# Substitutions in a nanobody directed at toxin CcdB

The nanobody covered a surface of Sphingomonas toxin CcdB built mainly from strands and their connecting loops, with a smaller contribution from helices. This surface combined hydrophobic side chains, exposed backbone groups and several acidic residues. All structures and changes in binding described here were computed, and none was checked by experiment.

Target sequence: MARFDVHLMPSGDLALDCQSDQLEYLASRFTVPLVPEDEIASRIAVLHPTFEVSGERLVMATHLSGAVPARVLGTAIASLKAHEYEIQRALDTLTGY

Starting nanobody sequence: QVQLQESGGGLVQAGGSLRLSCTTSGFTFSDYNLSWFRQAPGEEREFVGAINKSVSAAYYADSVKGRFTISRDNAKNTFYLQMNSLKTEDTAVYYCAASRSSYRGGGTFDYWGQGTQVTVSS

Predicted structure:
């Protein structure tokens, strides 16, 4: 389990793991949903970046971020570590930094 | 009216194979993730696997990984669970469940099938 891995959930949803690797011992992970472009009606470019995951364009729905139990995160299917600065900018925008 | 209907259950010997189908109607097939669950008598419902609506990736429980495969056929509005190398521990009622939501809904499923019995004999 590594920061910026994309996981499947038991519901079939995709979760981007945004939690520090130094906090892996916690029972929860801070995650952001990755959703199809048409599920975000009013995108804010810096807050809602788009990434390609397994050939599909998915939007980081930063305003829907939250904690999930670490045990429910499924297989990592991709890593967005190459986009870490864009992801961090989105998170900073949400929190006001 | 939304319906999920499982089929393909039955009696099979250990080491054998079986393919379950989950046929859907009353919603737009491509808008939903699908999950498979199973429940043996006296036990809690157990996650088997899930497939995402957008990407081709599937997630499987460790107990079935490498033996079970989830797929979908958009032309038939049908999801499949291919079960190979079956064990007696796989005996259960198998359910499909559909979810449209992002995980804002906290892991609930919008629709459930009625279940199909799979019995694996030694």
């Amino acid at each position: 389990m590594a920061r910026f891995d994309v996981h499947l959930m038991p519901s079939g949803d995709l979760a981007l793991d945004c939690q520090s690797d130094q906090l892996e011992y916690l029972a929860s992970r801070f995650t952001v949903p990755l959703v199809p472009e048409d599920e975000i009606a009013s995108r804010i470019a810096v807050l809602h970046p788009t990434f390609e995951v397994s050939g599909e364009r998915l939007v980081m729905a930063t305003h829907l971020s939250g904690a999930v139990p670490a045990r429910v995160l499924g297989t990592a299917i991709a890593s967005l570590k190459a986009h870490e600065y864009e992801i961090q900018r989105a998170l900073d925008t949400l929190t006001g930094y | 009216q939304v319906q999920l209907q499982e089929s393909g259950g039955g009696l099979v010997q250990a080491g054998g194979s079986l393919r379950l189908s989950c046929t859907t109607s009353g919603f737009t097939f491509s808008d939903y993730n699908l999950s498979w669950f199973r429940q043996a008598p006296g036990e809690e419902r157990e996650f088997v696997g899930a497939i995402n609506k957008s990407v081709s990736a599937a997630y499987y429980a460790d107990s079935v990984k490498g033996r079970f495969t989830i797929s979908r056929d958009n032309a038939k509005n049908t999801f499949y669970l291919q079960m190979n190398s079956l064990k007696t521990e796989d005996t259960a009622v198998y359910y499909c469940a559909a979810s449209r939501s992002s995980y804002r809904g906290g892991g609930t499923f919008d629709y459930w099938g009625q279940g199909t019995q799979v019995t694996v004999s030694s």

Residues are numbered sequentially along each chain, not by an antibody scheme. Target residues are labelled as CcdB, and all others belong to the nanobody. Each step was made on, and compared with, the best design so far, called the reference.

## 1. Ala50Arg

Ala50Arg, in CDR2, was predicted to be damaging. Alanine had only grazed CcdB Met9, Pro10 and Gly12. Arginine formed a hydrogen bond to the CcdB Gly12 backbone, but the nanobody adopted a different pose, suggesting that the long side chain did not fit the original arrangement. The starting design remained the reference.

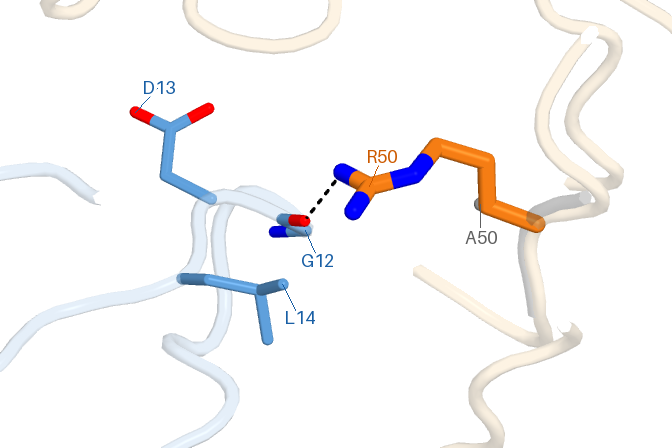
Ala50Arg near CcdB Gly12, Asp13 and Leu14, with the old binder laid onto the new pose, the old side chain in gray, the new one in orange and target residues in blue. Dashes in these pictures mark polar contacts in a single prediction; the description keeps to bonds found in a majority of the models.

## 2. Lys53Val/Ala58Tyr

The CDR2 pair Lys53Val/Ala58Tyr made the modelled interaction much weaker and was dropped. Lys53 had rested against CcdB Pro36 and formed a salt bridge with CcdB Glu39, whereas valine made no stable contact. Position 58 only brushed CcdB Leu8 with either side chain, and a hydrogen bond to the CcdB Ser11 backbone passed from Asn33 to Ser99. Loss of the salt bridge was a plausible cause, although neither substitution was tested alone.

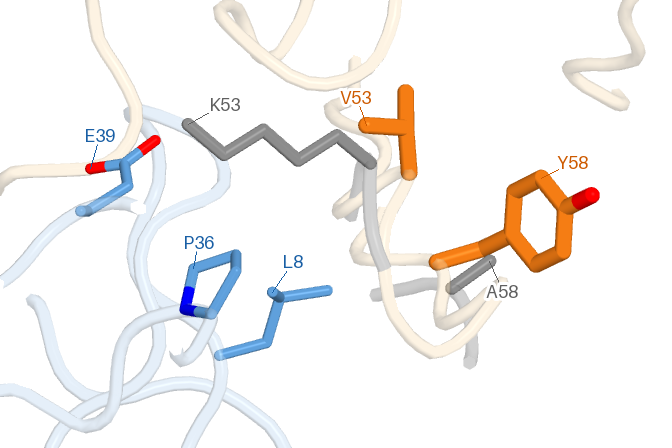
Lys53Val/Ala58Tyr with CcdB Leu8, Pro36 and Glu39.

## 3. Lys53Arg

Lys53Arg was predicted to be tolerated, with no clear change, so the reference kept lysine. Arginine preserved both the contact with CcdB Pro36 and the salt bridge to CcdB Glu39. Either long, positively charged side chain appeared to suit this acidic spot.

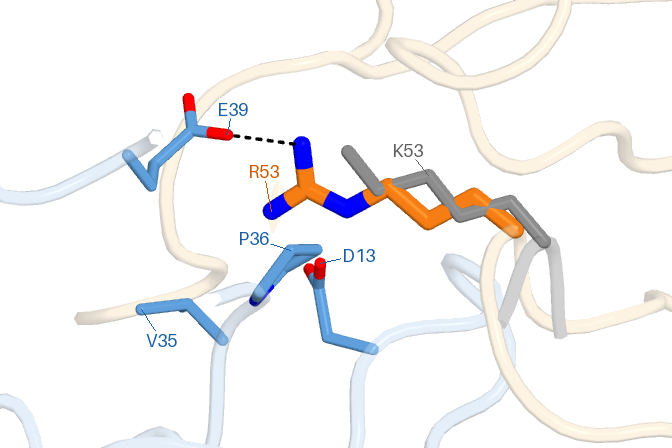
Lys53Arg with CcdB Asp13, Val35, Pro36 and Glu39.

## 4. Ser54Leu/Ala57Met

The CDR2 variant Ser54Leu/Ala57Met was predicted to bind worse and was set aside. Leucine packed against CcdB Pro36 and Glu56, which serine had scarcely reached, and methionine retained alanine's contact with CcdB Ile77. These contacts did not explain the decline.

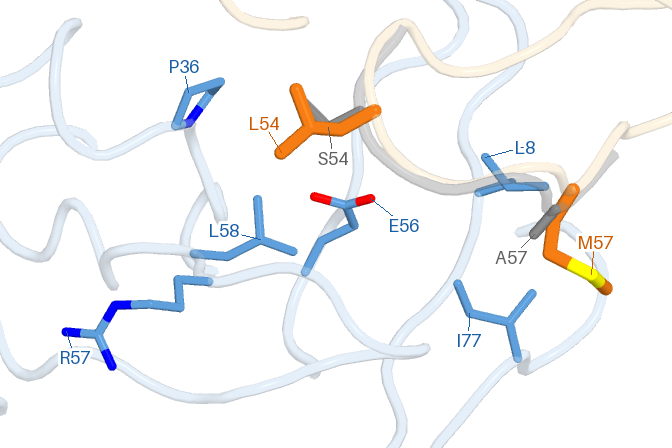
Ser54Leu/Ala57Met with CcdB residues including Pro36, Glu56 and Ile77.

## 5. Asn33Gly/Ser35Ile

Asn33Gly/Ser35Ile, in CDR1, was expected to hurt greatly and was not kept. Asn33 had lain against CcdB Gly12 and hydrogen-bonded to CcdB Asp13 and the CcdB Ser11 backbone, while Ser35 had bonded to the CcdB Pro10 backbone. The variant could not be placed reliably on the target. Neither replacement offers a hydrogen-bonding side chain, which may account for the result, but their effects could not be separated.

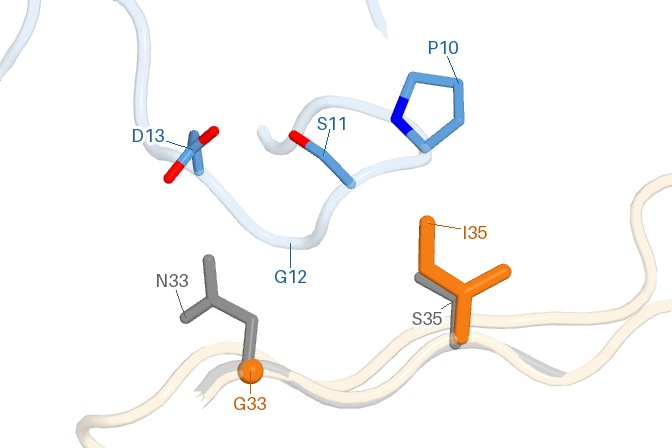
Asn33Gly/Ser35Ile laid onto the earlier design's pose, beside CcdB Pro10, Ser11, Gly12 and Asp13.

## 6. Asn52Leu

Asn52Leu, in CDR2, was predicted to be severely damaging and was rejected. Asparagine had hydrogen-bonded to the CcdB Gly12 backbone while contacting CcdB Leu14, and no dependable binding arrangement emerged without it. Leucine is similar in size but lacks the amide, so polarity probably mattered here.

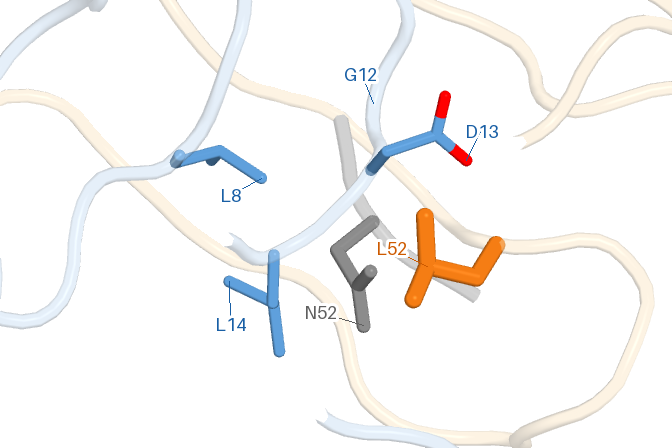
Asn52Leu with CcdB Leu8, Gly12, Asp13 and Leu14.

## 7. Ala50Met/Arg104Met

With Ala50Met/Arg104Met, predicted binding became far worse, and the reference stood. Ala50 had sat close to CcdB Met9, Pro10 and Gly12, whereas Arg104, in CDR3, had made no persistent contact. The variant's position on the target was uncertain. Crowding at position 50 would agree with step 1, but an effect of Met104 could not be excluded.

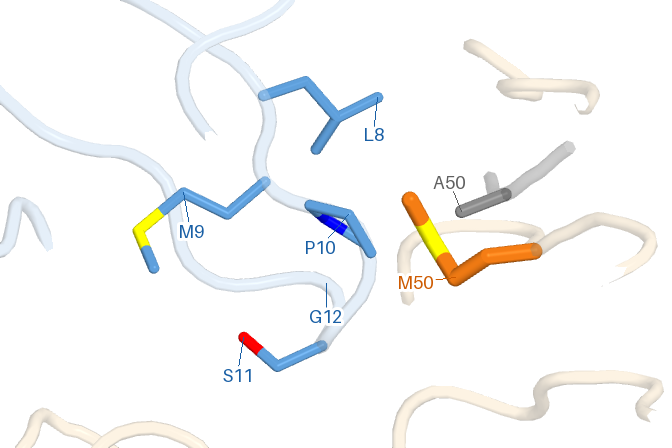
Ala50Met beside CcdB Leu8 through Gly12.

## 8. Val55Ala

Val55Ala, in CDR2, greatly weakened the modelled interaction and was discarded. Valine had nestled among CcdB Leu14, Val53, Ser54 and Glu56, and the alanine variant yielded no trustworthy pose. The branched side chain probably filled this partly hydrophobic patch in a way that a methyl group could not.

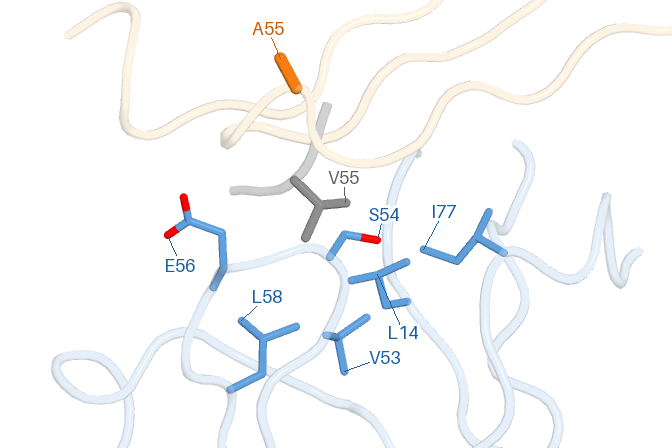
Val55Ala laid onto the earlier design's pose, with CcdB residues including Leu14, Val53, Ser54 and Glu56.

## 9. Ser102Asn/Arg104Phe

Ser102Asn/Arg104Phe, in CDR3, was predicted to be advantageous and became the reference. Ser102 had only grazed CcdB Asp13, but Asn102 hydrogen-bonded to it through its own backbone. Unlike arginine, Phe104 settled against CcdB Gly66 and Val68, a nonpolar surface suited to an aromatic ring.

Elsewhere, Tyr59 gained a hydrogen bond to the CcdB Val72 backbone, Ser101 bonded to CcdB Asp13, and Tyr103 reached CcdB Met9. Ser35 lost its bond to CcdB Pro10, and Phe109 left CcdB Ser11. The benefit could not be assigned to either substitution from this step.

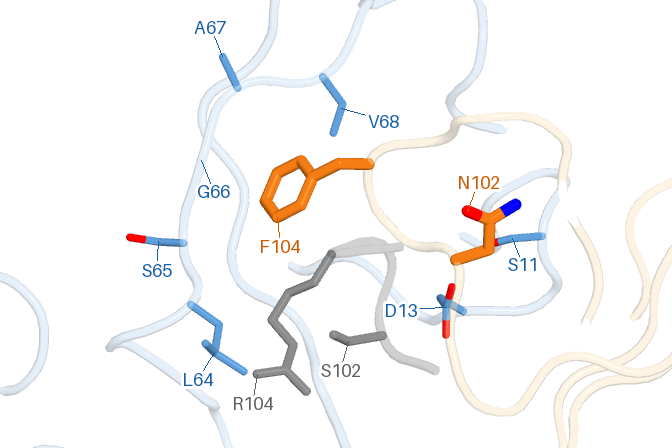
Ser102Asn/Arg104Phe with CcdB Ser11, Asp13 and Leu64 through Val68, the old binder laid onto the new pose.

## 10. Ser99Val

Ser99Val, in CDR3, was expected to help and was carried forward. Serine had no lasting contact with the target, and valine touched CcdB Ser11 only lightly. The Asn102 backbone, however, gained a hydrogen bond to CcdB Ser11, so valine may have acted indirectly by shaping the loop.

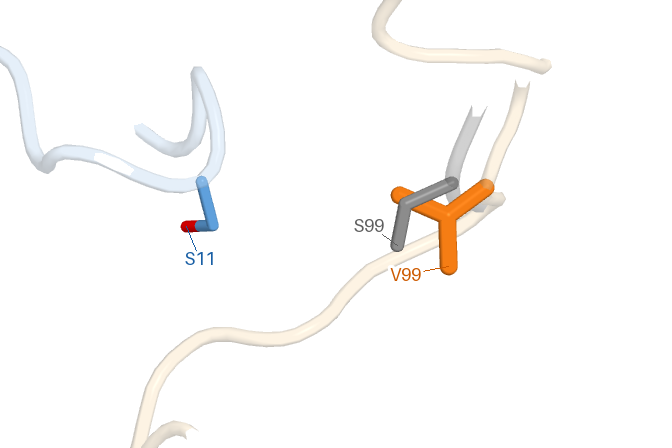
Ser99Val beside CcdB Ser11.

## 11. Ile51Met/Tyr103Leu

The modelled interaction got weaker with Ile51Met/Tyr103Leu, which was not retained. Position 51, in CDR2, stayed in marginal contact with CcdB Gly12. In CDR3, Leu103 kept tyrosine's packing against CcdB Met9, Asp13, Ala15 and Pro33 but lost the contact with CcdB Val68 and the hydrogen bond to CcdB Thr31. The missing ring and hydroxyl offered a likely explanation, although the second substitution and shifts in other contacts left this uncertain.

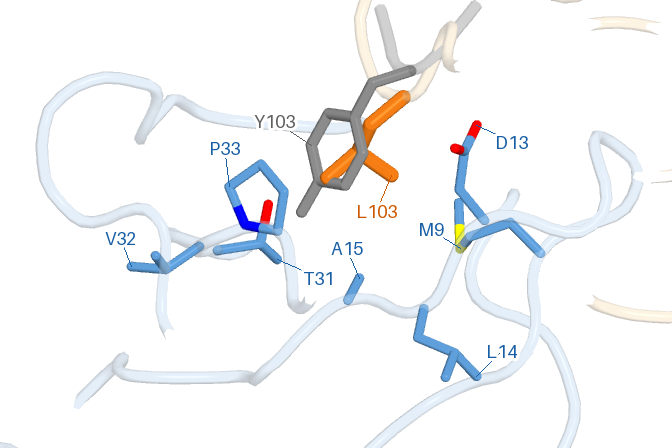
Tyr103Leu with CcdB residues including Met9, Asp13, Ala15, Thr31 and Pro33.

## 12. Ala50Tyr

Ala50Tyr was predicted to bind far worse, and alanine was kept. The small side chain had lain just within reach of CcdB Pro10, Ser11 and Gly12, and no reliable complex was obtained with tyrosine. Together with the arginine and methionine variants, this suggested that the target loop left little room at position 50.

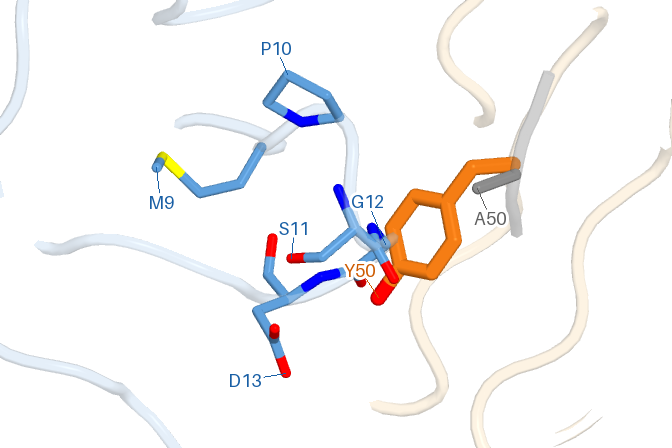
Ala50Tyr laid onto the earlier design's pose, beside CcdB Met9 through Asp13.

## 13. Asn52Tyr

Asn52Tyr was expected to hurt severely and was dropped. Tyrosine lay against CcdB Leu8 and Gly12 but lacked asparagine's hydrogen bond to the target backbone. The pose shifted, Asn33 lost its bond to CcdB Asp13, and Lys53 left CcdB Pro36. The bulky ring appeared to disturb its neighbours, and new packing elsewhere did not compensate.

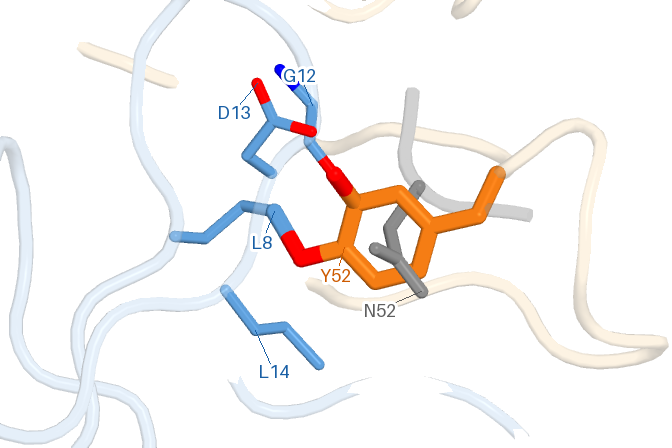
Asn52Tyr with CcdB Leu8, Gly12, Asp13 and Leu14.

## 14. Phe104Asn

Phe104Asn made the modelled interaction much weaker, so phenylalanine stayed. Packing against CcdB Gly66 and Val68 gave way to a glancing contact with CcdB Leu64, and hydrogen bonds from Tyr59, Ser101 and Asn102 disappeared, although others formed in CDR1. This single substitution supported a role for the ring itself, perhaps in holding CDR3 against the target.

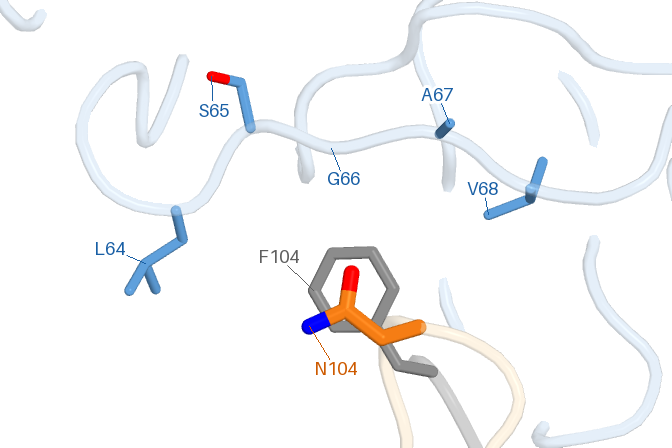
Phe104Asn beside CcdB Leu64 through Val68.

## 15. Asn52Val

Asn52Val was predicted to be highly damaging and was rejected. Valine cannot reproduce the side-chain hydrogen bond to CcdB Gly12, and the variant had no well-defined pose. Since valine, leucine and tyrosine all fared badly despite their different sizes, the position seemed to need a precisely placed amide.

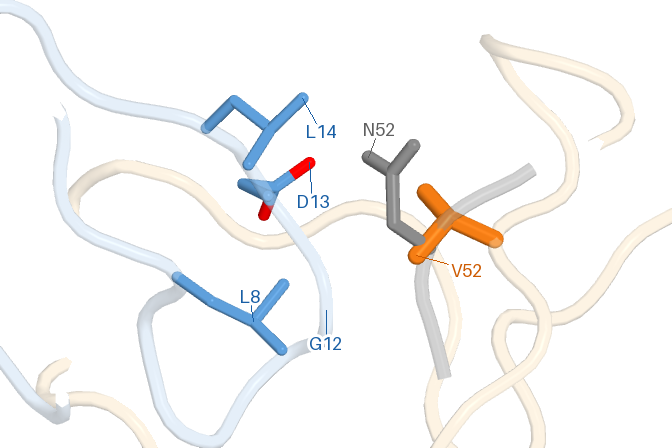
Asn52Val with CcdB Leu8, Gly12, Asp13 and Leu14.

## 16. Asn33Arg

The Asn33Arg variant was predicted to bind much worse and was not adopted. Arginine formed salt bridges with CcdB Asp13 and Glu39, and Asp31 no longer lay near the like charge of CcdB Asp38. However, both position 33 and Asn102 lost their hydrogen bonds to CcdB Ser11, and Ser101 lost its bond to CcdB Asp13. Favourable charge pairing apparently could not replace this compact polar network.

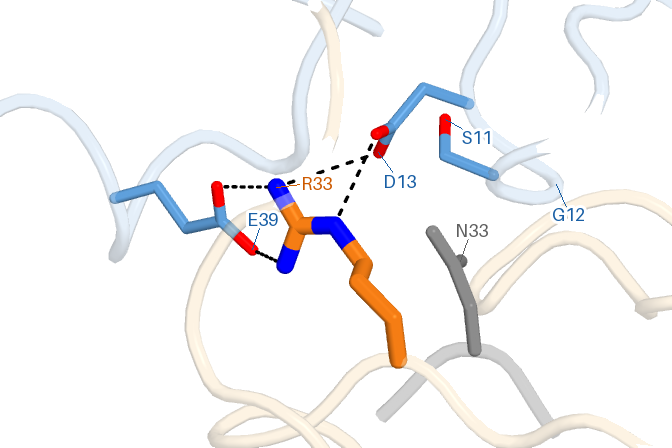
Asn33Arg with CcdB Ser11, Gly12, Asp13 and Glu39.

## 17. Phe109Tyr

Phe109Tyr, in CDR3, strengthened the modelled interaction and entered the reference. Phenylalanine no longer had a stable target contact, and tyrosine just reached CcdB Ser11, while Tyr59 gained packing against CcdB Val72. A hydroxyl may suit the polar surroundings, but these small changes did not fully explain the gain.

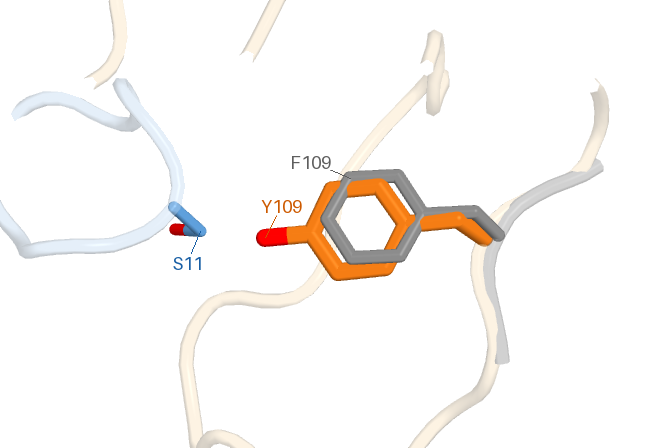
Phe109Tyr beside CcdB Ser11.

## 18. Ser101Arg/Tyr103Gly

Ser101Arg/Tyr103Gly, in CDR3, was expected to hurt greatly and was discarded. Arg101 only brushed CcdB Asp13, to which serine had hydrogen-bonded. Gly103 kept its backbone bond to that residue but lost the packing against CcdB Met9, Asp13, Ala15 and Pro33, along with the bond to CcdB Thr31. Removing the tyrosine side chain plausibly contributed, though it was not tested alone.

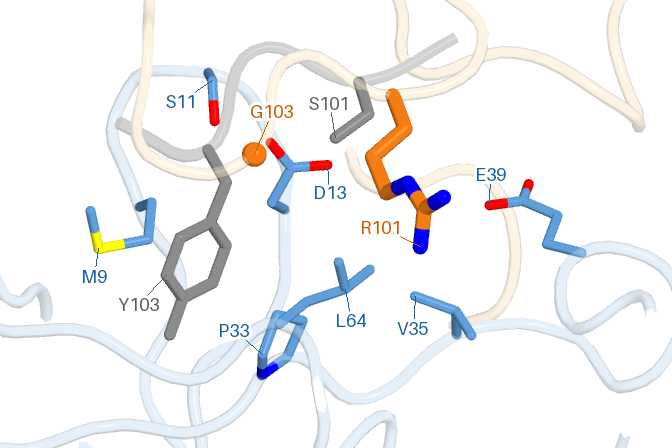
Ser101Arg/Tyr103Gly with CcdB residues including Met9, Ser11, Asp13 and Pro33.

## 19. Ala58Val/Ser101Tyr

Ala58Val/Ser101Tyr left predicted binding about the same, and the reference was unchanged. Position 58 still only skimmed CcdB Leu8. Tyr101 exchanged serine's hydrogen bond for packing against CcdB Asp13 and Pro33, which may have been a roughly even trade.

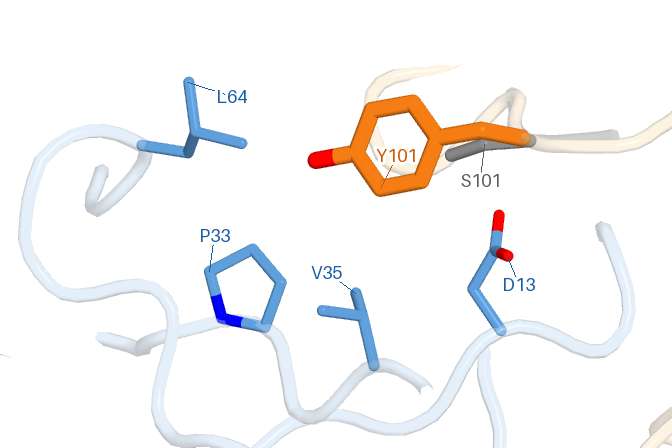
Ser101Tyr with CcdB Asp13, Pro33, Val35 and Leu64.

## Final design and target preferences

The best design was the reference from step 17, carrying Ser99Val/Ser102Asn/Arg104Phe/Phe109Tyr. It was predicted to bind far better than the starting nanobody, with a confidently modelled interface.

Final nanobody sequence: QVQLQESGGGLVQAGGSLRLSCTTSGFTFSDYNLSWFRQAPGEEREFVGAINKSVSAAYYADSVKGRFTISRDNAKNTFYLQMNSLKTEDTAVYYCAAVRSNYFGGGTYDYWGQGTQVTVSS

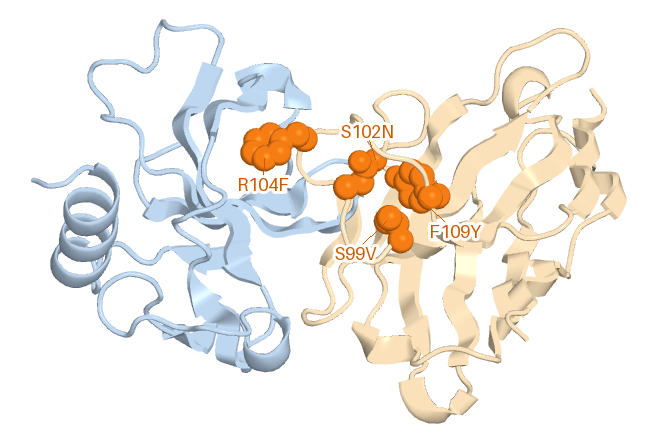
The whole final complex, with CcdB in pale blue, the nanobody in pale orange and side chains that differ from the start as orange spheres.

The predictions favoured compact polar groups facing CcdB Ser11, Gly12 and Asp13. Asn33, Asn52 and the CDR3 backbone supplied the hydrogen bonds, while a small alanine at position 50 appeared to leave room for the target loop. Around this centre, they favoured valine at 55 against CcdB Leu14 and Val53, phenylalanine at 104 against CcdB Gly66 and Val68, and lysine or arginine at 53 opposite CcdB Glu39. Paired substitutions also pointed to tyrosine at 103, which both packed and hydrogen-bonded. Val99 and Tyr109 were preferred despite little direct contact, whereas Phe47 and Tyr59 contacted CcdB Pro10 but were never varied.

The predictions argued against bulk at position 50, replacement of the amides at 33 and 52, and shrinking the side chains at 55, 103 or 104. They favoured preserving the hydrogen bonds along the target loop over adding a salt bridge or extra packing at their expense.